Side-chain recognition between a minibinder and GemA

The target is GemA, a regulatory protein from Pseudomonadota, and the sequence used here may be one domain of it. Its site is a mostly helical surface that mixes nonpolar, polar and charged side chains.

Target sequence: MTDRRRAMIGKLHVARQQIGMAEEDYRAMLARVGEGKTSSTTLTLPQLDRALAEMKRLGFVPKPPQKAGKRPTPTDERERYMAKVEALLADAGRPWEYADATAKRMYQIDKVAWLDLAQLRSLMVALEIEARRHGRGTEPWEK

The starting design is a minibinder of 65 residues: SDFTPEQERVLRAGRRMLRSAAEEGIDVPERQFMRYVYNLIRMDDFSAAEKRRIMLAFIREYAAR

The two are predicted to dock like this:
């Protein structure tokens, strides 16, 4: 199996997950482009190219290649947790000062920005728990 | 001890989490974690189960290092 072939099959996998395509629809699409074949590993390179073109037509947006399996850096994780805290506060209609007060209660630390990564993660989970009490994390908050 | 039975259960859960982390080779700062647990058990905002979830989030971050 060539590196090109392997990459194309991998892109189909990503595309199916991105669009949320049901297995029956995916197999039907493969059969259309592959002369009845229902497994991506049996398609020729031209058939794989047609399958990818079909996924793009259905809404797949290819991302630039990335190294598989690389863990996010601690800075990336911190930014992710901070963004989640901001989203939870916005959904609840609460100012950033609410999160600072929560950090003070949990850790005796005056600012969320001064928390280490583990403290920040646990604060984020505390806010998620509060969010769920008003709905399953996707509901608008009255406060 | 001046803790309620429920607070005692949360405190024991925190100690078990530290023992389990140590057995798995996870380097949790024990004094910092226990200080946090003592603050958390006094908060009325969360149930015992919710407090355990919050405590576990702290441990899991050190497990990822």
């Amino acid at each position: 199996m060539t590196d090109r072939r392997r990459a194309m099959i991998g892109k189909l996998h990503v595309a199916r997950q991105q669009i949320g395509m049901a297995e029956e629809d995916y197999r039907a699409m493969l059969a259309r482009v592959g002369e009845g074949k229902t497994s991506s590993t049996t398609l020729t390179l031209p058939q794989l190219d047609r399958a990818l073109a079909e996924m793009k037509r259905l809404g797949f947006v290819p991302k630039p290649p990335q190294k598989a399996g690389k863990r996010p850096t601690p800075t990336d994780e911190r930014e992710r947790y901070m963004a989640k805290v901001e989203a939870l506060l916005a959904d609840a209609g609460r100012p950033w000062e609410y999160a600072d007060a929560t950090a003070k209660r949990m850790y005796q630390i005056d600012k969320v920005a001064w928390l280490d990564l583990a403290q920040l993660r646990s604060l984020m989970v505390a806010l998620e728990i509060e969010a769920r009490r008003h709905g399953r994390g996707t509901e608008p908050w009255e406060k | 001890s001046d803790f309620t039975p429920e607070q005692e259960r949360v405190l024991r859960a925190g100690r078990r989490m530290l023992r389990s982390a140590a057995e798995e080779g996870i380097d949790v700062p024990e004094r910092q974690f226990m200080r946090y647990v003592y603050n958390l058990i006094r908060m009325d905002d969360f149930s015992a189960a919710e407090k355990r979830r919050i405590m576990l989030a702290f441990i899991r971050e050190y497990a990822a290092r």

The structures and outcomes described here are computed predictions, and none has been verified by measurement. Each variant is made from the best design so far, called the current lead, and every change is in the binder.

The first variant, E61->Q, is predicted to bind more loosely than the starting design. In the binder's third helix, E61 forms a salt bridge with target R121, hydrogen bonds to target Y81 and lies against target L117 and A118. Glutamine has similar reach but no charge, so losing the salt bridge is a plausible cause, although the variant cannot be placed reliably.

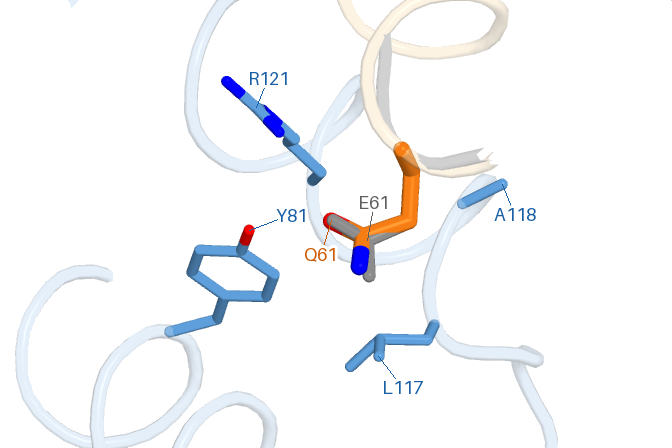
E61->Q is overlaid on the earlier pose near target Y81 and R121, with the old side chain gray, the new one orange and target residues blue. These views use one predicted model apiece and draw its polar contacts as dashes; the text counts only contacts that most of the models share.

For the binder carrying Y36->F, predicted association is disfavored relative to the current lead. Y36, in the second helix, rests on target M106 and Y107 and hydrogen bonds to target S122. Phenylalanine lacks the hydroxyl for that bond, but with no dependable pose the cause remains open.

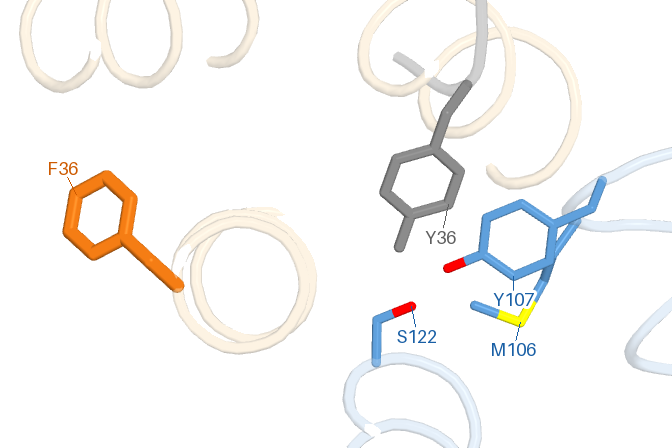
Y36->F is overlaid on the earlier pose beside target M106, Y107 and S122.

Between E61->R and the current lead, the predicted binding advantage goes to the lead. The change puts a positive charge where glutamate pairs with target R121. Repulsion is a reasonable inference, though the variant's position is uncertain.

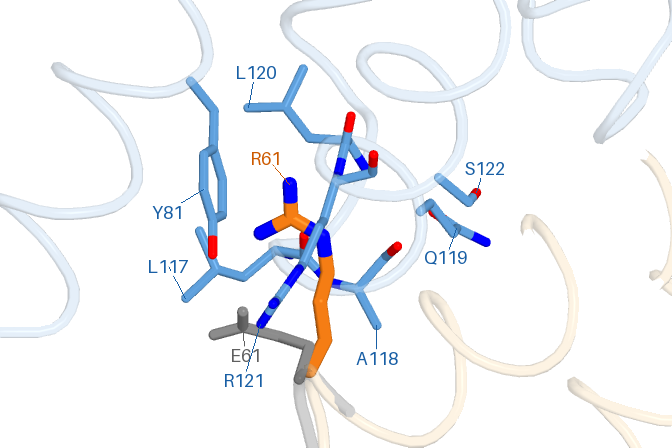
E61->R appears in the earlier pose with target Y81, L117, A118 and R121.

Swapped into the current lead, R60->E is expected to impair binding. Binder R60, in the third helix, only grazes target R121, and the variant has no well-defined pose. An acid near that arginine might seem attractive, so the contacts do not explain the loss.

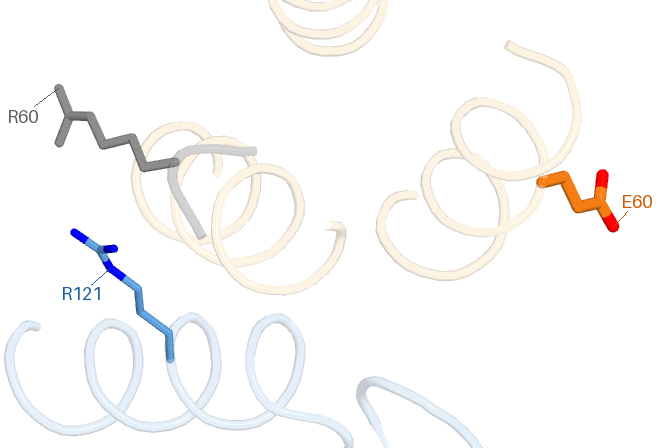
R60->E is laid onto the earlier pose next to target R121.

With R60->Y, predicted binding suffers. An aromatic ring replaces the arginine at the margin of the interface, and placement is again uncertain. Binder R60 may have a role that its marginal contact does not reveal.

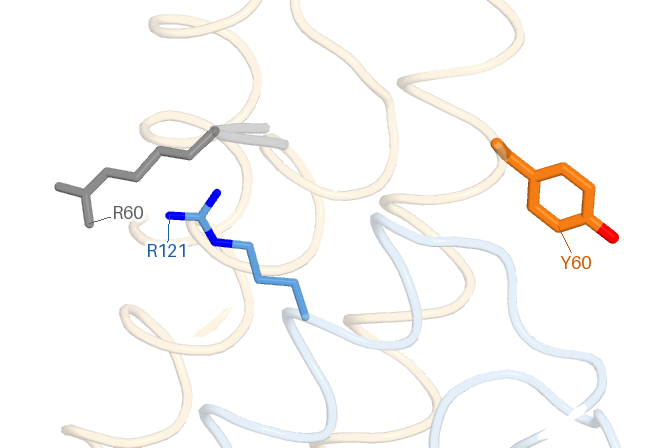
R60->Y is laid onto the earlier pose next to target R121.

The F46->Y variant is predicted to bind more tightly than the current lead. F46 sits in the loop before the binder's third helix, against target A126 and I129. Tyrosine keeps the A126 contact and trades I129 for target E130, which it both touches and hydrogen bonds to. Binder N39 also gains a hydrogen bond to the backbone of target M106. The added polar bonds may account for the gain, and Y46 is carried forward.

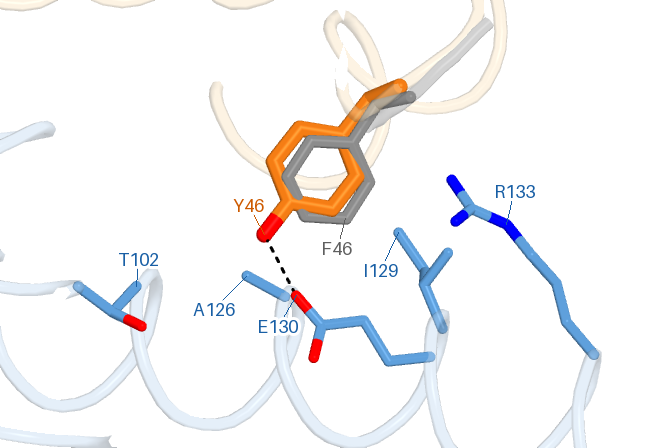
F46->Y is shown among target T102, A126, I129, E130 and R133.

For the binder carrying I54->V, modelled association is less favorable than for the current lead. I54, in the third helix, spans target S122, A126 and I129. Valine, one carbon smaller, no longer reaches I129, and binder A57 loses touch with S122. A new backbone hydrogen bond to S122, and contact between binder Y46 and I129, apparently fail to make up for the thinner packing.

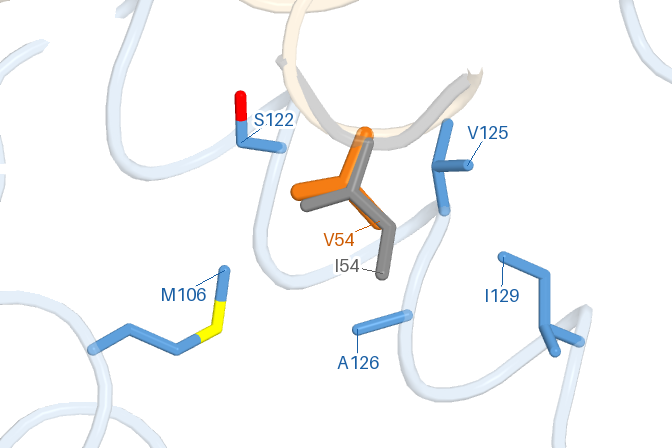
I54->V is shown with target S122, A126 and I129.

Between R9->E + Y36->L and the current lead, the predicted binding advantage goes to the variant. Position 9, in the first helix, has no lasting target contact before or after. Leucine at 36 preserves the packing against target M106 and Y107 while giving up the tyrosine's hydrogen bonds to Y107 and S122. Elsewhere, binder Y46 reaches target I129, and binder I54 and F58 gain backbone hydrogen bonds to target S122, which binder A57 ceases to touch. This comparison cannot divide the credit, and both changes are carried forward.

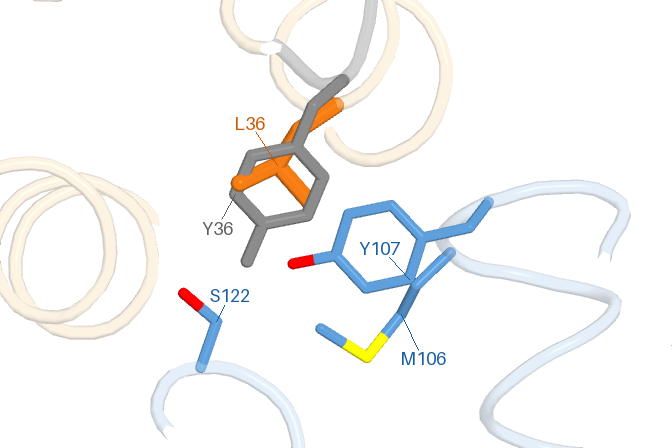
Y36->L is shown beside target M106, Y107 and S122.

Introduced into the current lead, E50->Q greatly impairs predicted binding. E50, in the third helix, lies along target I129 and forms a salt bridge with target R133. With glutamine the binder shifts, Q50 merely brushes target D25, and binder Y46 loses its hydrogen bond to target E130. The charge pair probably helps hold this end of the helix in register.

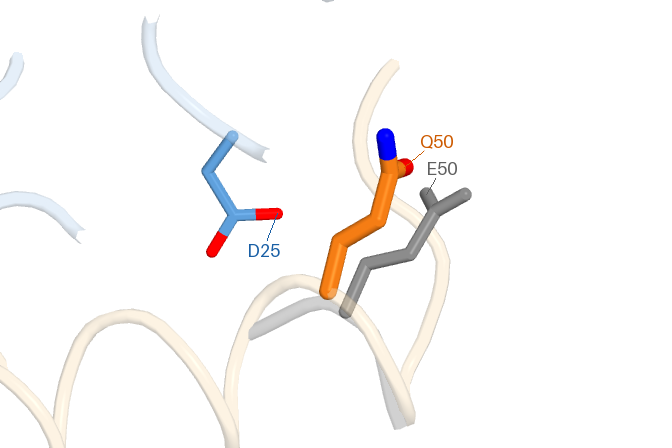
E50->Q is shown near target D25, with the old binder laid onto the new pose.

With I54->N, predicted binding suffers severely. The isoleucine's contacts with target S122, A126 and I129 disappear, and the binder adopts a different pose in which asparagine touches and hydrogen bonds to target W114. A polar amide seems poorly suited to the largely nonpolar patch that isoleucine covers.

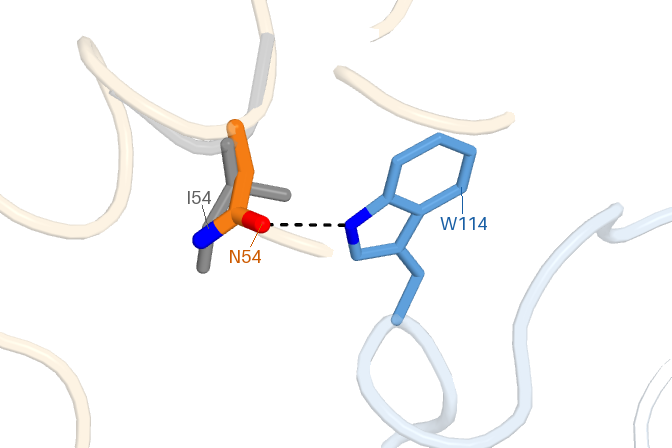
I54->N is shown by target W114, with the old binder overlaid on the new pose.

The L36->N variant is predicted to bind far more loosely than the current lead. Leucine touches both target M106 and Y107, whereas asparagine keeps only Y107 and the pose moves. Since the two side chains branch alike, the result suggests that nonpolar character matters here.

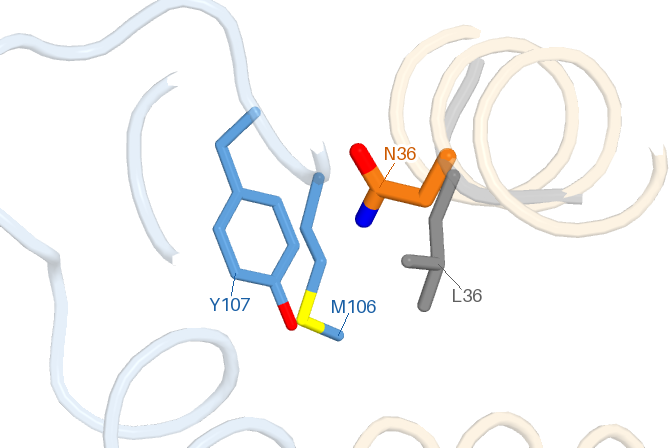
L36->N is shown with target M106 and Y107, the old binder superposed on the new pose.

For the binder carrying M43->E, computed association is strongly disfavored. M43, in the binder's loop, lies against target R105 and M106. Glutamate forms a salt bridge with R105 but gives up that packing, while binder D45 loses its own bridge to R105 and binder Y46 leaves target A126. The new charge pair thus appears only to displace an existing one, at the cost of nonpolar contact.

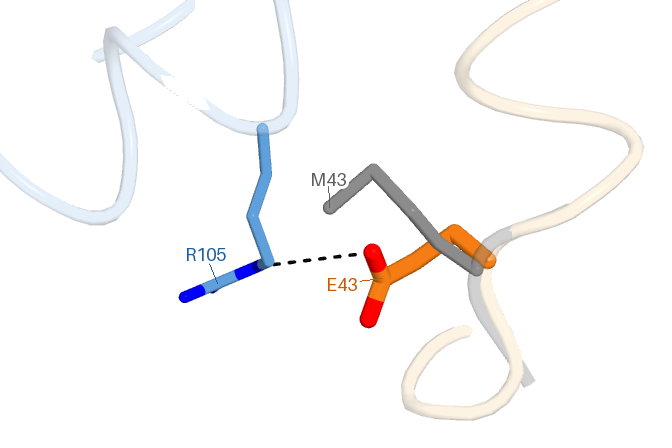
M43->E is shown beside target R105, with the old binder laid onto the new pose.

Between Y46->L and the current lead, the lead has a large predicted binding advantage. Tyrosine covers target A126, I129 and E130 and hydrogen bonds to E130, whereas leucine only skims target I129 and R133. The backbone bonds to target S122 also go. Leucine probably lacks the reach and broad face that a ring brings to this loop position.

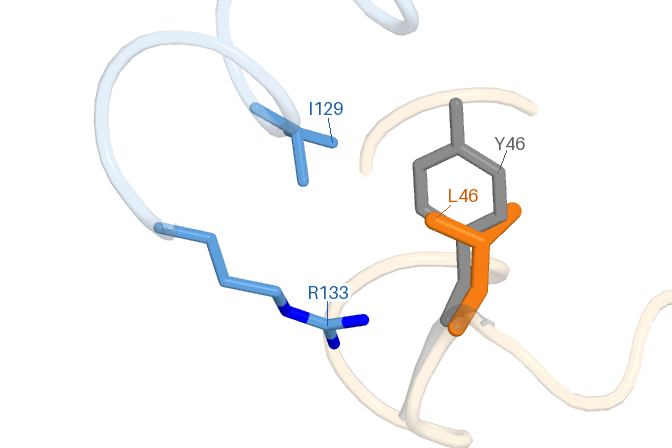
Y46->L is shown near target I129 and R133, with the old binder overlaid on the new pose.

Swapped into the current lead, M43->K is expected to impair binding sharply. Methionine's packing against target R105 and M106 is lost, and lysine finds no stable partner, perhaps because R105 repels it. Side chains of either charge fare badly here, which points to a need for a nonpolar one.

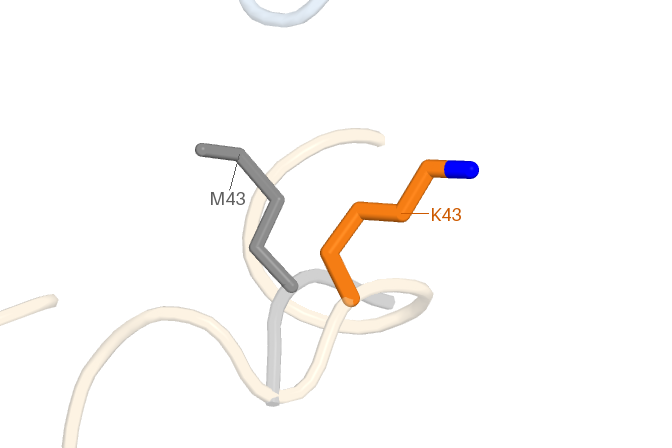
M43->K is shown with the old binder laid onto the new pose and no target residue close enough to draw.

With I54->R, predicted binding suffers heavily. A long, charged side chain replaces the compact one seated on target S122, A126 and I129, and no reliable pose emerges. Together with valine and asparagine, this suggests that the patch selects for both size and nonpolar character.

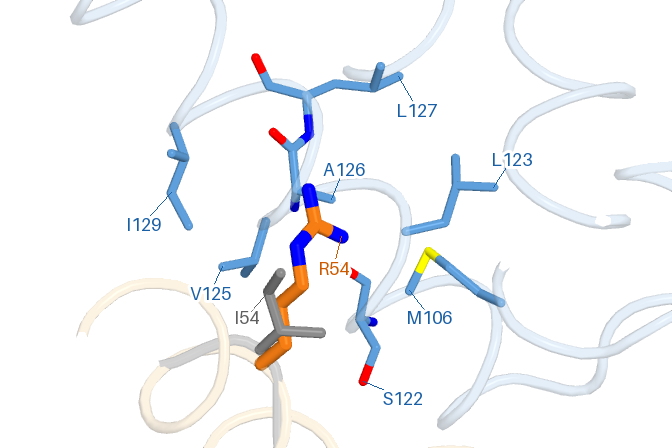
I54->R is overlaid on the earlier pose among target M106, S122, V125, A126 and I129.

The E61->D variant is predicted to bind more loosely than the current lead. Aspartate retains the negative charge, the hydrogen bond to target Y81 and contact with target L117, A118 and R121. However, it loses the salt bridge to R121 and the packing against Y81, and binder R60 now sits near the like-charged R121. The position seems to need glutamate's length as well as its charge.

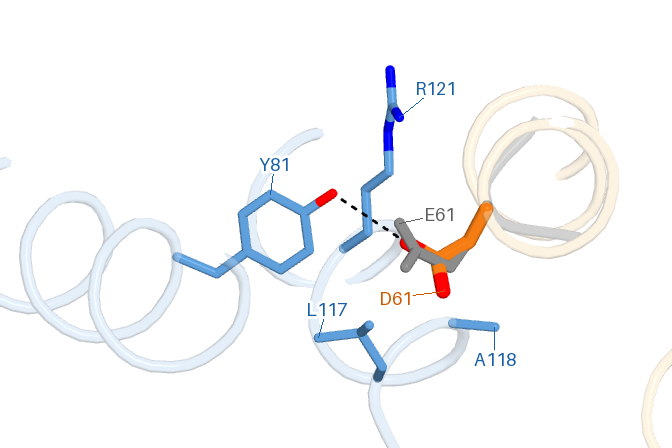
E61->D is shown with target Y81, L117, A118 and R121.

For the binder carrying L36->F + Y46->F, predicted association is about on par with the current lead, which stays in place. F36 touches target M106 and Y107 as leucine does. F46 covers target A126, I129 and E130 without the hydrogen bond, so that bond appears dispensable here, although the two changes could offset each other. This variant differs from the earlier, disfavored Y36->F variant only in carrying E9. That suggests R9->E contributes, for reasons the contacts do not show.

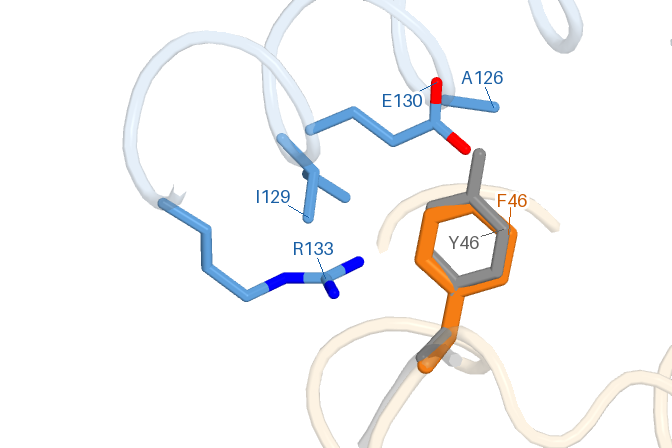
Y46->F is shown among target A126, I129, E130 and R133, the old binder superposed on the new pose.

Between R53->E and the current lead, the predicted binding advantage goes to the variant. R53, in the third helix, leans on target I129 but brings its positive charge close to target R132. Glutamate keeps the I129 contact and forms a salt bridge with R132. Binder A57 and F58 gain packing against target S122 and Y107 respectively, while the backbone bonds to S122 are lost and binder D45 is no longer close to the like-charged target E130. Turning a repulsion into an attraction is the likeliest explanation, and E53 is carried forward.

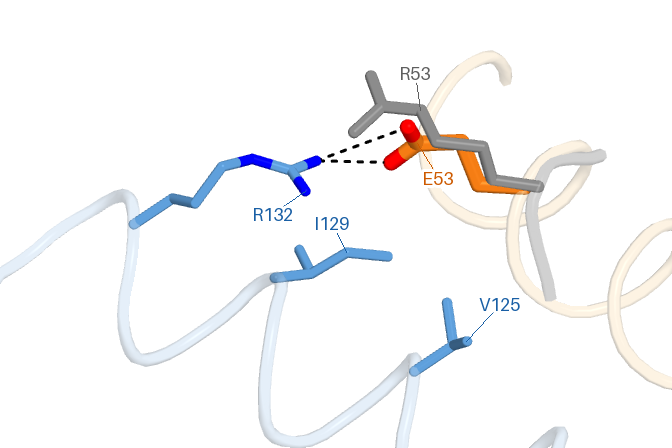
R53->E is shown with target V125, I129 and R132.

Placed in the current lead, E50->F greatly impairs predicted binding. The ring lies against target I129 and R133 but cannot reproduce glutamate's salt bridge to R133. The pose shifts, and binder A57 loses contact with target R121. As with glutamine, removing the charge seems to unsettle the interface.

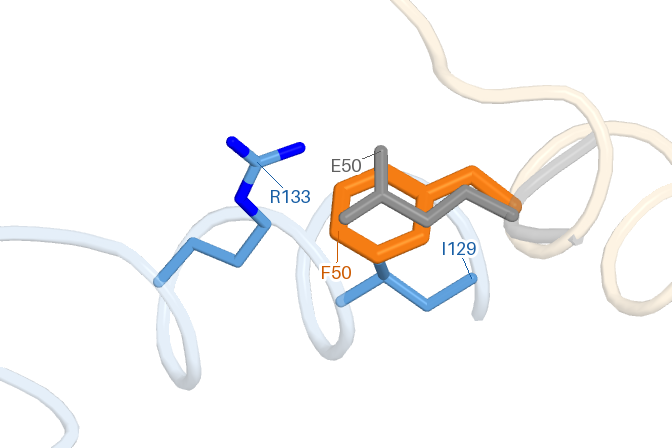
E50->F is shown by target I129 and R133, with the old binder laid onto the new pose.

The best design overall carries R9->E + Y36->L + F46->Y + R53->E. It is predicted to bind far better than the starting design, and its interface is modelled with confidence.

Final sequence: SDFTPEQEEVLRAGRRMLRSAAEEGIDVPERQFMRLVYNLIRMDDYSAAEKREIMLAFIREYAAR

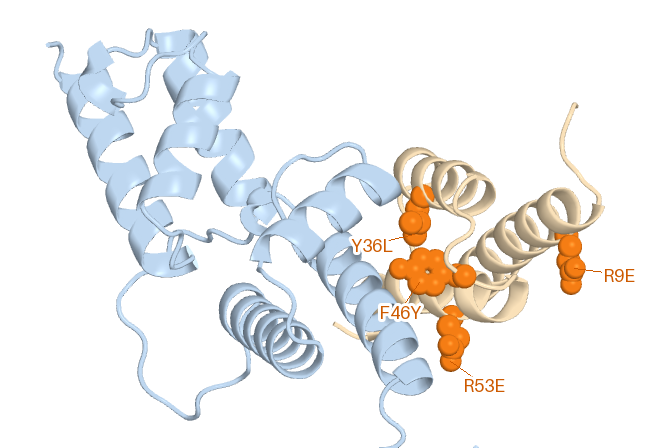
The final complex has the target in pale blue and the binder in pale orange, with side chains that differ from the start as orange spheres.

Against GemA, the predictions favor a nonpolar center bordered by acids that meet the target's arginines. At the center, they favor isoleucine at binder position 54 against target S122, A126 and I129, methionine at 43 against target R105 and M106, and a nonpolar residue such as leucine at 36 against target M106 and Y107. Binder position 46 does best with an aromatic ring, and tyrosine adds a hydrogen bond to target E130. Binder A57, F58 and Y62 extend the packing, though no variant tests them.

Around that center, the predictions favor glutamates at binder positions 50, 53 and 61, paired with target R133, R132 and R121 respectively, alongside the untested pairing of binder D45 with target R105. They also favor binder R60 and probably E9, without a clear explanation from the contacts. They disfavor shrinking position 54, putting polar or charged groups in place of the central nonpolar ones, dropping the ring at 46, neutralizing 50 or 61, shortening or reversing the charge of 61, and adding an acid that competes for an arginine already paired.